The target was the ribonuclease VapC.

Target sequence: MIVYLESSAAAKLLVEEPESAALVDFLTQLHEDDVVASAVLLETEMRRFAARVSLPQEDVTSLVDGVRLLRMGRKVFHTAGVLPGTDLRSLDALHLATAVLHEADVMVTYDRRLLAAASAVGLPSLSP

Starting minibinder sequence: FRLWPEEVSRHIRRFFNVQAASMRARRAGAPESLQRSLAIQTRRALPDLAAALHQNEEERRRQ

Folding the sequences together gives this model.
């Protein structure tokens, strides 16, 4: 199973928010054959987040080293641009397009707009 | 938000570091036995992470 970790979820691994403990429990219960993946975009987002909240960059390095970072070719950008929904922001659209084109089985996100967009294109999603 | 307690943060980092080692071994074409050994190490880290999460949740209830 390919589990796509989106940036709102990844941030909850770097800092403790109300949902973070359940997210960590979910990730630790994945089977050894399961893969946690995301777009290469995730690394930039998490490093910028860490800078904003004064977390060590080493914390981001550990996180992203344990995530399979998926490439974002021109087709990802085109697909992101034509996804349905007028409320879907560009970075969220890029995550969804990456997940779809790389055939992720489920998206883990806490962003309500992204949850709705994933449902619209038939990608299972959850917020543990 | 709040910062994870150091104990929890350390166990989260360790979990992802073992995942990274497993991914590097797979990408490099390492023998299946090494890949399996790294997966087993990931599972051995889970009780410690679970214990740290449980203790953190108990301390939060007291606060």
């Amino acid at each position: 199973m390919i589990v796509y970790l989106e940036s709102s979820a990844a941030a909850k691994l770097l800092v403790e928010e109300p949902e973070s403990a359940a997210l960590v429990d979910f990730l630790t219960q994945l089977h050894e054959d399961d893969v946690v993946a995301s777009a290469v975009l995730l690394e930039t987002e998490m490093r910028r987040f860490a800078a904003r909240v004064s977390l060590p960059q080493e914390d981001v390095t550990s996180l992203v080293d344990g995530v399979r970072l998926l490439r974002m070719g021109r087709k990802v950008f085109h697909t992101a641009g034509v996804l349905p929904g007028t409320d879907l922001r560009s970075l969220d659209a890029l995550h969804l397009a990456t997940a779809v084109l790389h055939e992720a089985d489920v998206m883990v996100t806490y962003d309500r707009r992204l949850l709705a967009a994933a449902s619209a294109v038939g990608l299972p999603s959850l917020s543990p | 938000f709040r910062l994870w307690p150091e104990e929890v943060s350390r166990h989260i980092r360790r979990f992802f570091n073992v995942q990274a080692a497993s991914m590097r071994a797979r990408r490099a074409g390492a023998p299946e036995s090494l890949q399996r050994s790294l997966a087993i190490q990931t599972r051995r880290a889970l009780p410690d992470l679970a214990a740290a999460l449980h203790q953190n949740e108990e301390e939060r209830r007291r606060q």

Nothing was measured: every structure and every effect on binding was predicted by a model.

## Variant 1: Q19→H

Q19, in the binder's first helix, rested against target G66. With histidine in its place, binding was predicted to be poorer, and the starting design remained the baseline. H19 still lay against G66, so the contacts did not explain the decline.

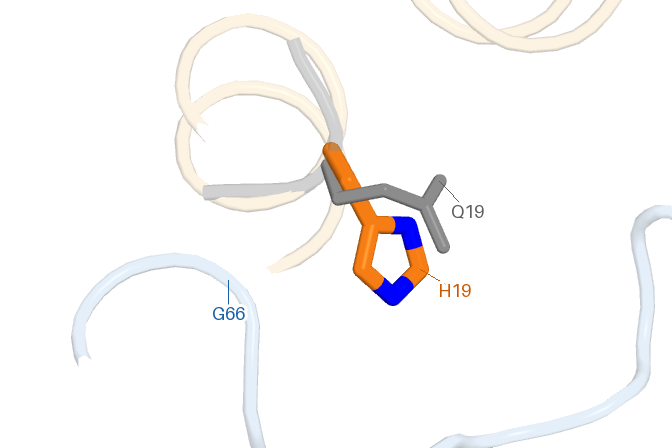
Q19→H beside target G66, with the old side chain gray, the new one orange and the target blue. Here and below, any dashes link polar atoms that lie close in one sampled model; the text follows the consensus of the predictions, so the two can differ.

## Variant 2: L3→S + R60→H

L3, in the binder's opening loop, only grazed target E16 and L55, while R60, in the second helix, formed a salt bridge with E16. The double substitution loosened the predicted hold and was set aside. The variant could not be placed reliably on the target. Histidine is short and mostly uncharged, so a lost salt bridge was plausible, but neither substitution was tested alone.

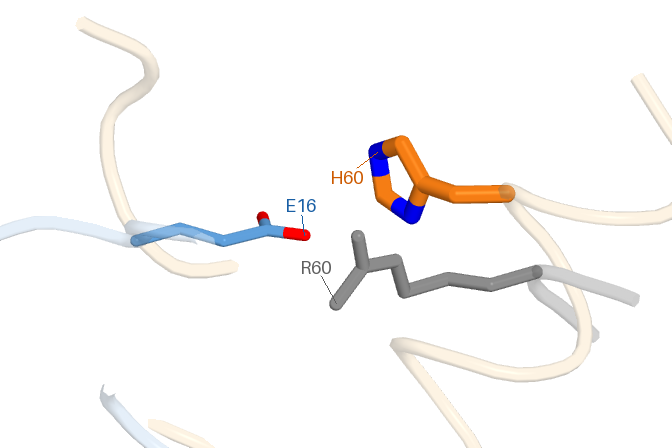
R60→H with target E16.

## Variant 3: N17→T

N17, in the binder's first helix, made a hydrogen bond to target S62. Threonine here was predicted to be inconsequential, and the baseline stood. T17 had no steady partner; binder F15 gained contact with target T28, while binder Q19 left target G66. The hydrogen bond appeared dispensable.

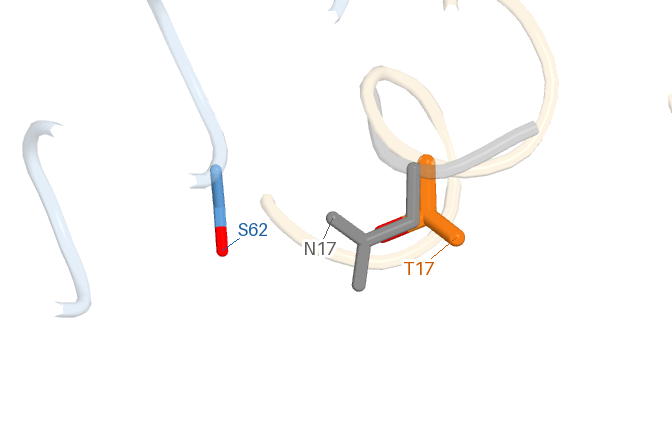
N17→T with target S62.

## Variant 4: M23→S

Farther along the first helix, M23 lay across target G66, V67 and R68. With serine there, binding was expected to weaken, so methionine stayed. S23 made no lasting contact, and binder Q19 lost touch with G66. Serine was probably too short to cover this stretch.

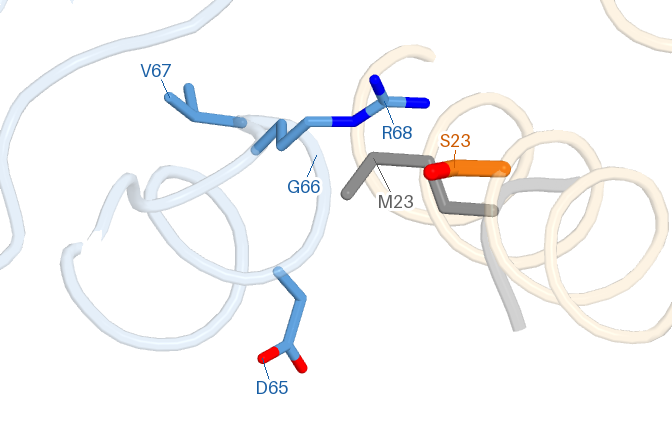
M23→S with target D65, G66, V67 and R68.

## Variant 5: R27→D

R27, also in the first helix, had no steady partner on the target. Reversing its charge tightened the modelled hold, and this variant became the baseline. D27 formed a salt bridge with target R68. The gain probably came from offering that arginine an opposite charge in place of a like one.

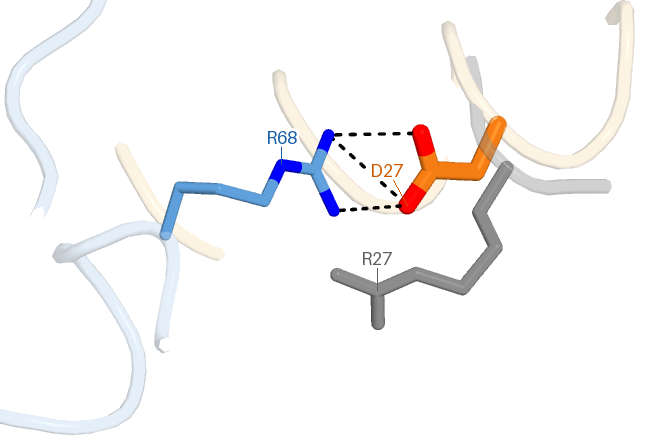
R27→D with target R68.

## Variant 6: L53→V

L53, in the binder's second helix, sat against A21 and V24 on a target helix. Valine was predicted to be highly beneficial and joined D27 in the baseline. V53 touched only A21. The smaller hydrophobic side chain may have let the helices settle together more comfortably, although the contacts alone did not explain so large a gain.

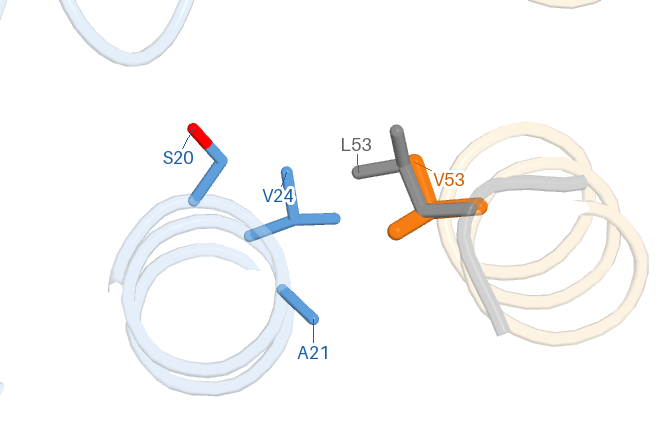
L53→V with target S20, A21 and V24.

## Variant 7: M23→A + Q41→A

Binder M23 covered target G66, V67 and R68, whereas Q41, in the second helix, had no stable contact. With alanine at both positions, predicted binding was poorer, and the pair was dropped. Neither alanine engaged the target, and binder Q19 lost the hydrogen bond it made to the G66 backbone in the baseline. The earlier serine result pointed to the shortening of M23, though Q41→A may have contributed.

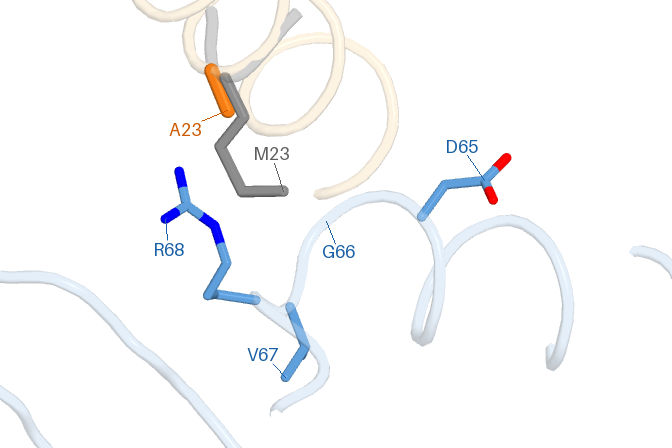
M23→A with target D65, G66, V67 and R68.

## Variant 8: W4→K + N17→T

W4, in the binder's opening loop, lay against target V15, E16 and S20 and hydrogen-bonded to the L13 backbone; binder N17 bonded to target S62. Together the substitutions left the computed hold far looser, and neither was kept.

K4 bonded to the backbone of target K12 and V15 and touched L13 through E16, while T17 found no partner. Binder R13 lost its salt bridge to target E58, and binder Q19 its backbone bond. Since N17→T alone had mattered little, the likelier cause was exchanging a broad aromatic ring for a flexible, charged chain.

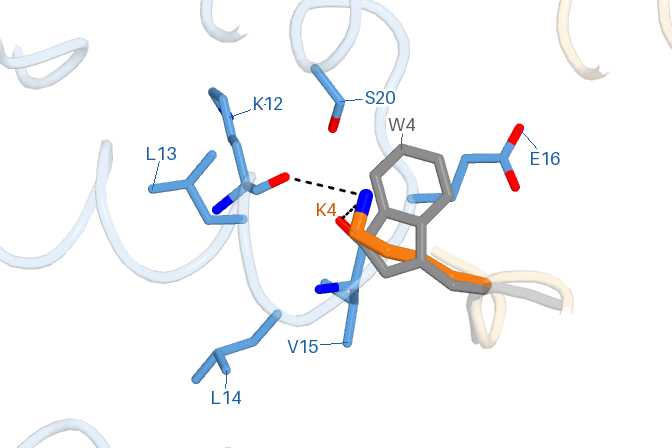
W4→K with target K12 through E16 and S20.

## Variant 9: W4→Y + Q19→R

Binder W4 and Q19 each hydrogen-bonded to the target backbone, at L13 and G66 respectively. The predicted effect of replacing both was negligible, and the baseline was unchanged. Y4 lay against target L14, V15 and E16 without the hydrogen bond, while R19 kept the G66 bond and reached target V36. Binder L3 met target L55, but binder F16 and L49 parted from target L13 and V24, respectively. Gains and losses may have cancelled.

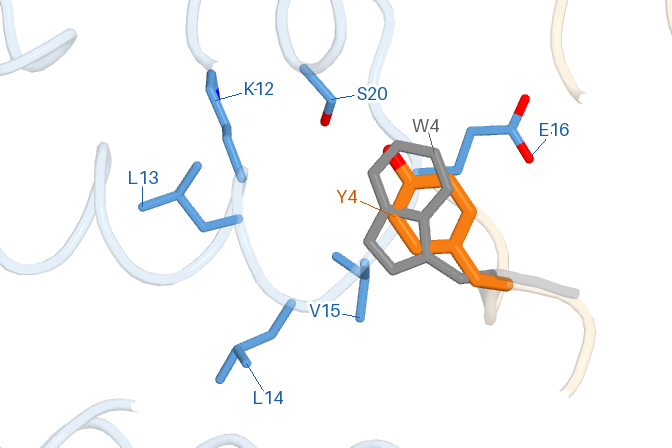
W4→Y with target K12 through E16 and S20.

## Variant 10: Q19→M + H54→N

Binder Q19 bonded to the backbone of target G66, and H54, in the second helix, to target D25. With both replaced, binding was expected to be poorer, and the variant was discarded. M19 touched target V36 and G66 without bonding, N54 had no steady contact, and binder M23 slipped off G66. Losing two hydrogen bonds was a plausible cause, but their shares could not be separated.

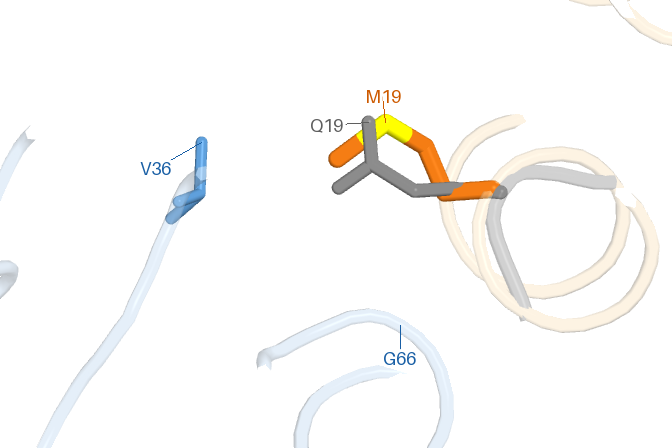
Q19→M with target V36 and G66.

## Variant 11: F16→Y

F16, in the binder's first helix, nestled among target L13, S62, L63 and G66. Adding a hydroxyl to its ring loosened the predicted hold greatly, so phenylalanine remained. Y16 retained only S62 and L63. Binder R13 lost its salt bridges to target E58 and D59, although binder E57 gained contact with target A21. The largely nonpolar site probably could not accommodate the hydroxyl without disturbing neighboring interactions.

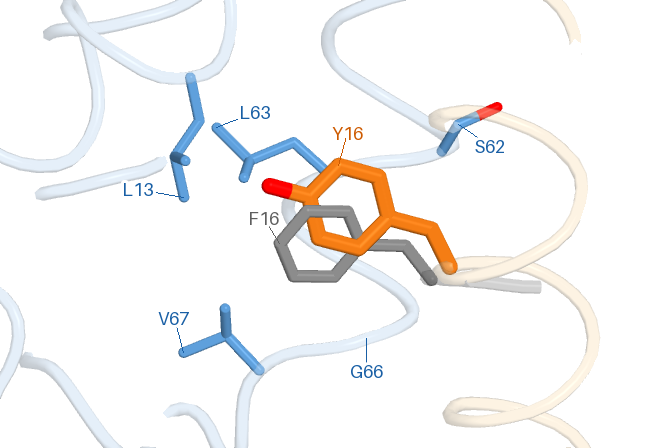
F16→Y with target L13, S62, L63, G66 and V67.

## Variant 12: R13→Y

Binder R13, one helical turn from F16, formed salt bridges with target E58 and D59 and touched S62. Tyrosine was predicted to be severely detrimental and was not adopted. Y13 rested on D59 and S62 but could not pair with either negative charge. Binder F16 and N17 lost their contacts with S62, while some new packing appeared elsewhere. This acidic patch seemed to need a positive partner.

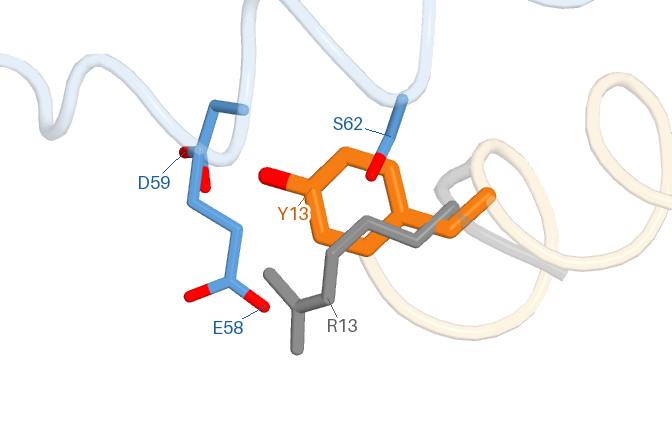
R13→Y with target E58, D59 and S62.

## Variant 13: V53→S + R60→K

In the second helix, V53 touched target A21, and R60 both lay against target E16 and paired with its charge. With serine and lysine installed, modelled binding was far poorer, and the baseline held. S53 only brushed target A21, V24 and D25; K60 kept the salt bridge but not the packing. The binder's opening loop gained contacts, yet its R13 lost target E58 and its F16 lost target S62. Reduced packing at either substituted position could have been responsible.

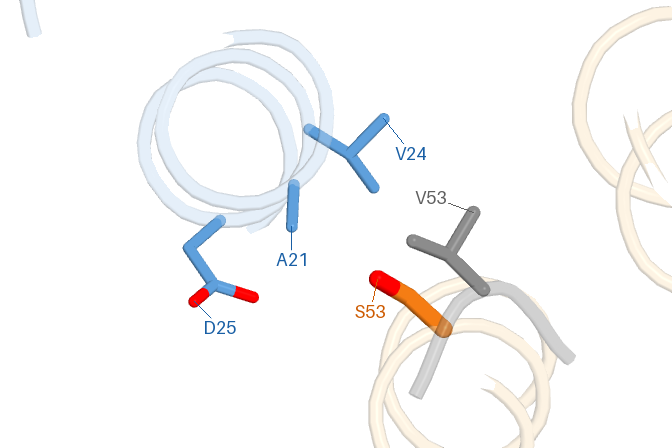
V53→S with target A21, V24 and D25.

## Variant 14: R43→N

R43, in the second helix, hydrogen-bonded to the backbone of target L30 and leaned on E32 in the same loop. Asparagine left the predicted hold about as tight as before and was not carried forward. N43 scarcely reached E32, and binder Q19 lost its backbone bond. These interactions apparently contributed little.

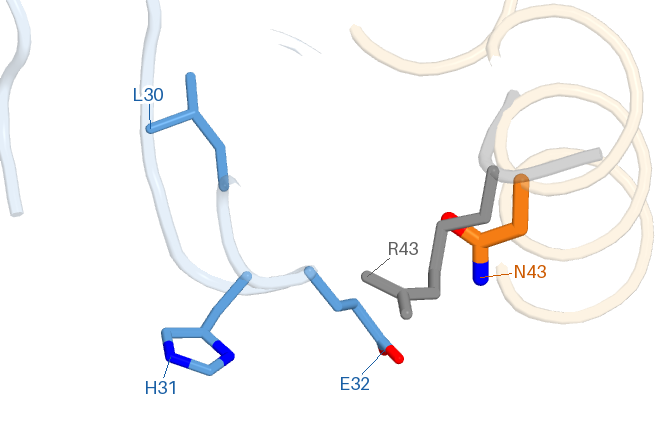
R43→N with target L30, H31 and E32.

## Variant 15: W4→Y + V18→L

Binder W4 bonded to target L13 and covered V15, E16 and S20, while V18, in the first helix, had no steady target contact. The pair was predicted to be beneficial and entered the baseline. Y4 again lay against target L14, V15 and E16, binder L3 met target L55, and binder F16 left L13. L18 made no stable contact. Because W4→Y had been neutral alongside Q19→R, the accompanying substitution seemed to matter, but neither change here could be credited alone.

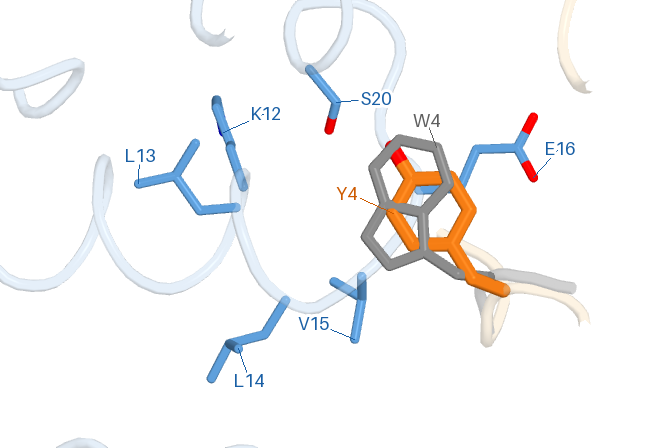
W4→Y with target K12 through E16 and S20.

## Variant 16: R13→E + F16→D

Binder R13 paired with target E58 and D59, and binder F16 lay against target S62, L63 and G66. With both made acidic, binding was expected to be far poorer, and the baseline was retained. No reliable bound arrangement emerged. Repulsion from the acidic target helix and loss of the aromatic packing were both plausible causes.

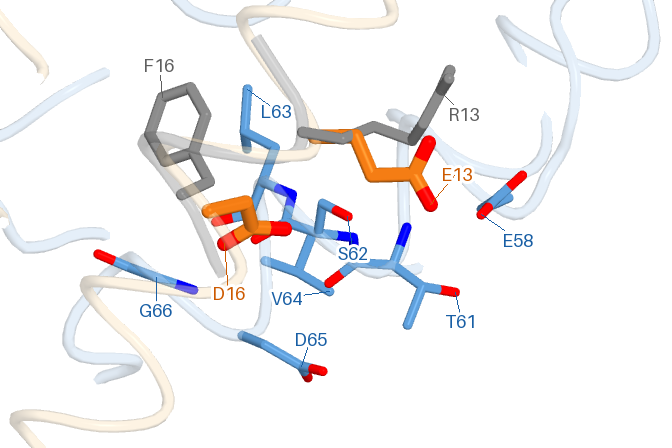
R13→E + F16→D laid onto the baseline's pose, with target E58 and T61 through G66.

## The final design and what the predictions favored

The best design carried W4→Y + V18→L + R27→D + L53→V and was predicted to bind far better than the start, with a confidently modelled interface.

Final sequence: FRLYPEEVSRHIRRFFNLQAASMRARDAGAPESLQRSLAIQTRRALPDLAAAVHQNEEERRRQ

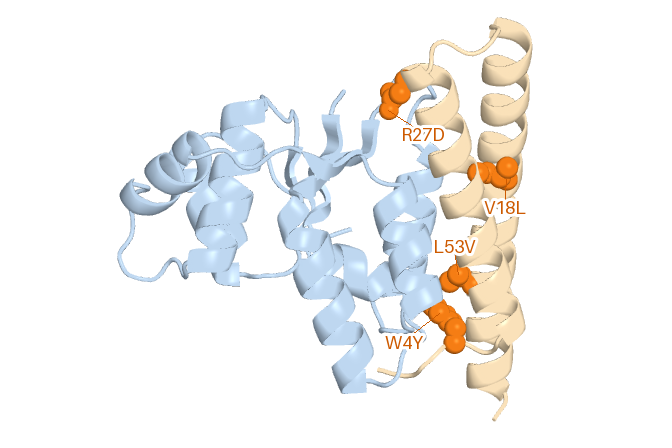
The final complex, with the target pale blue, the binder pale orange and side chains differing from the start as orange spheres.

Along the binder's first helix, the predictions favored arginine at 13 facing target E58 and D59, phenylalanine at 16 against target L63 and G66, a long nonpolar side chain at 23, and an acid at 27 opposite target R68. Glutamine suited position 19, whereas position 17, like 43 in the second helix, tolerated the loss of its hydrogen bond.

Elsewhere they favored an aromatic ring at binder position 4 over target V15 and E16, with tyrosine faring best alongside leucine at 18, and a compact hydrophobic residue at 53 against target A21. Binder H54 and R60 were best left paired with target D25 and E16, though that evidence came only from double substitutions.

The predictions argued against a hydroxyl on the ring at 16, loss of the positive charge at 13, histidine at 19 and a short side chain at 23. Less directly, they also disfavored lysine at 4 and serine at 53.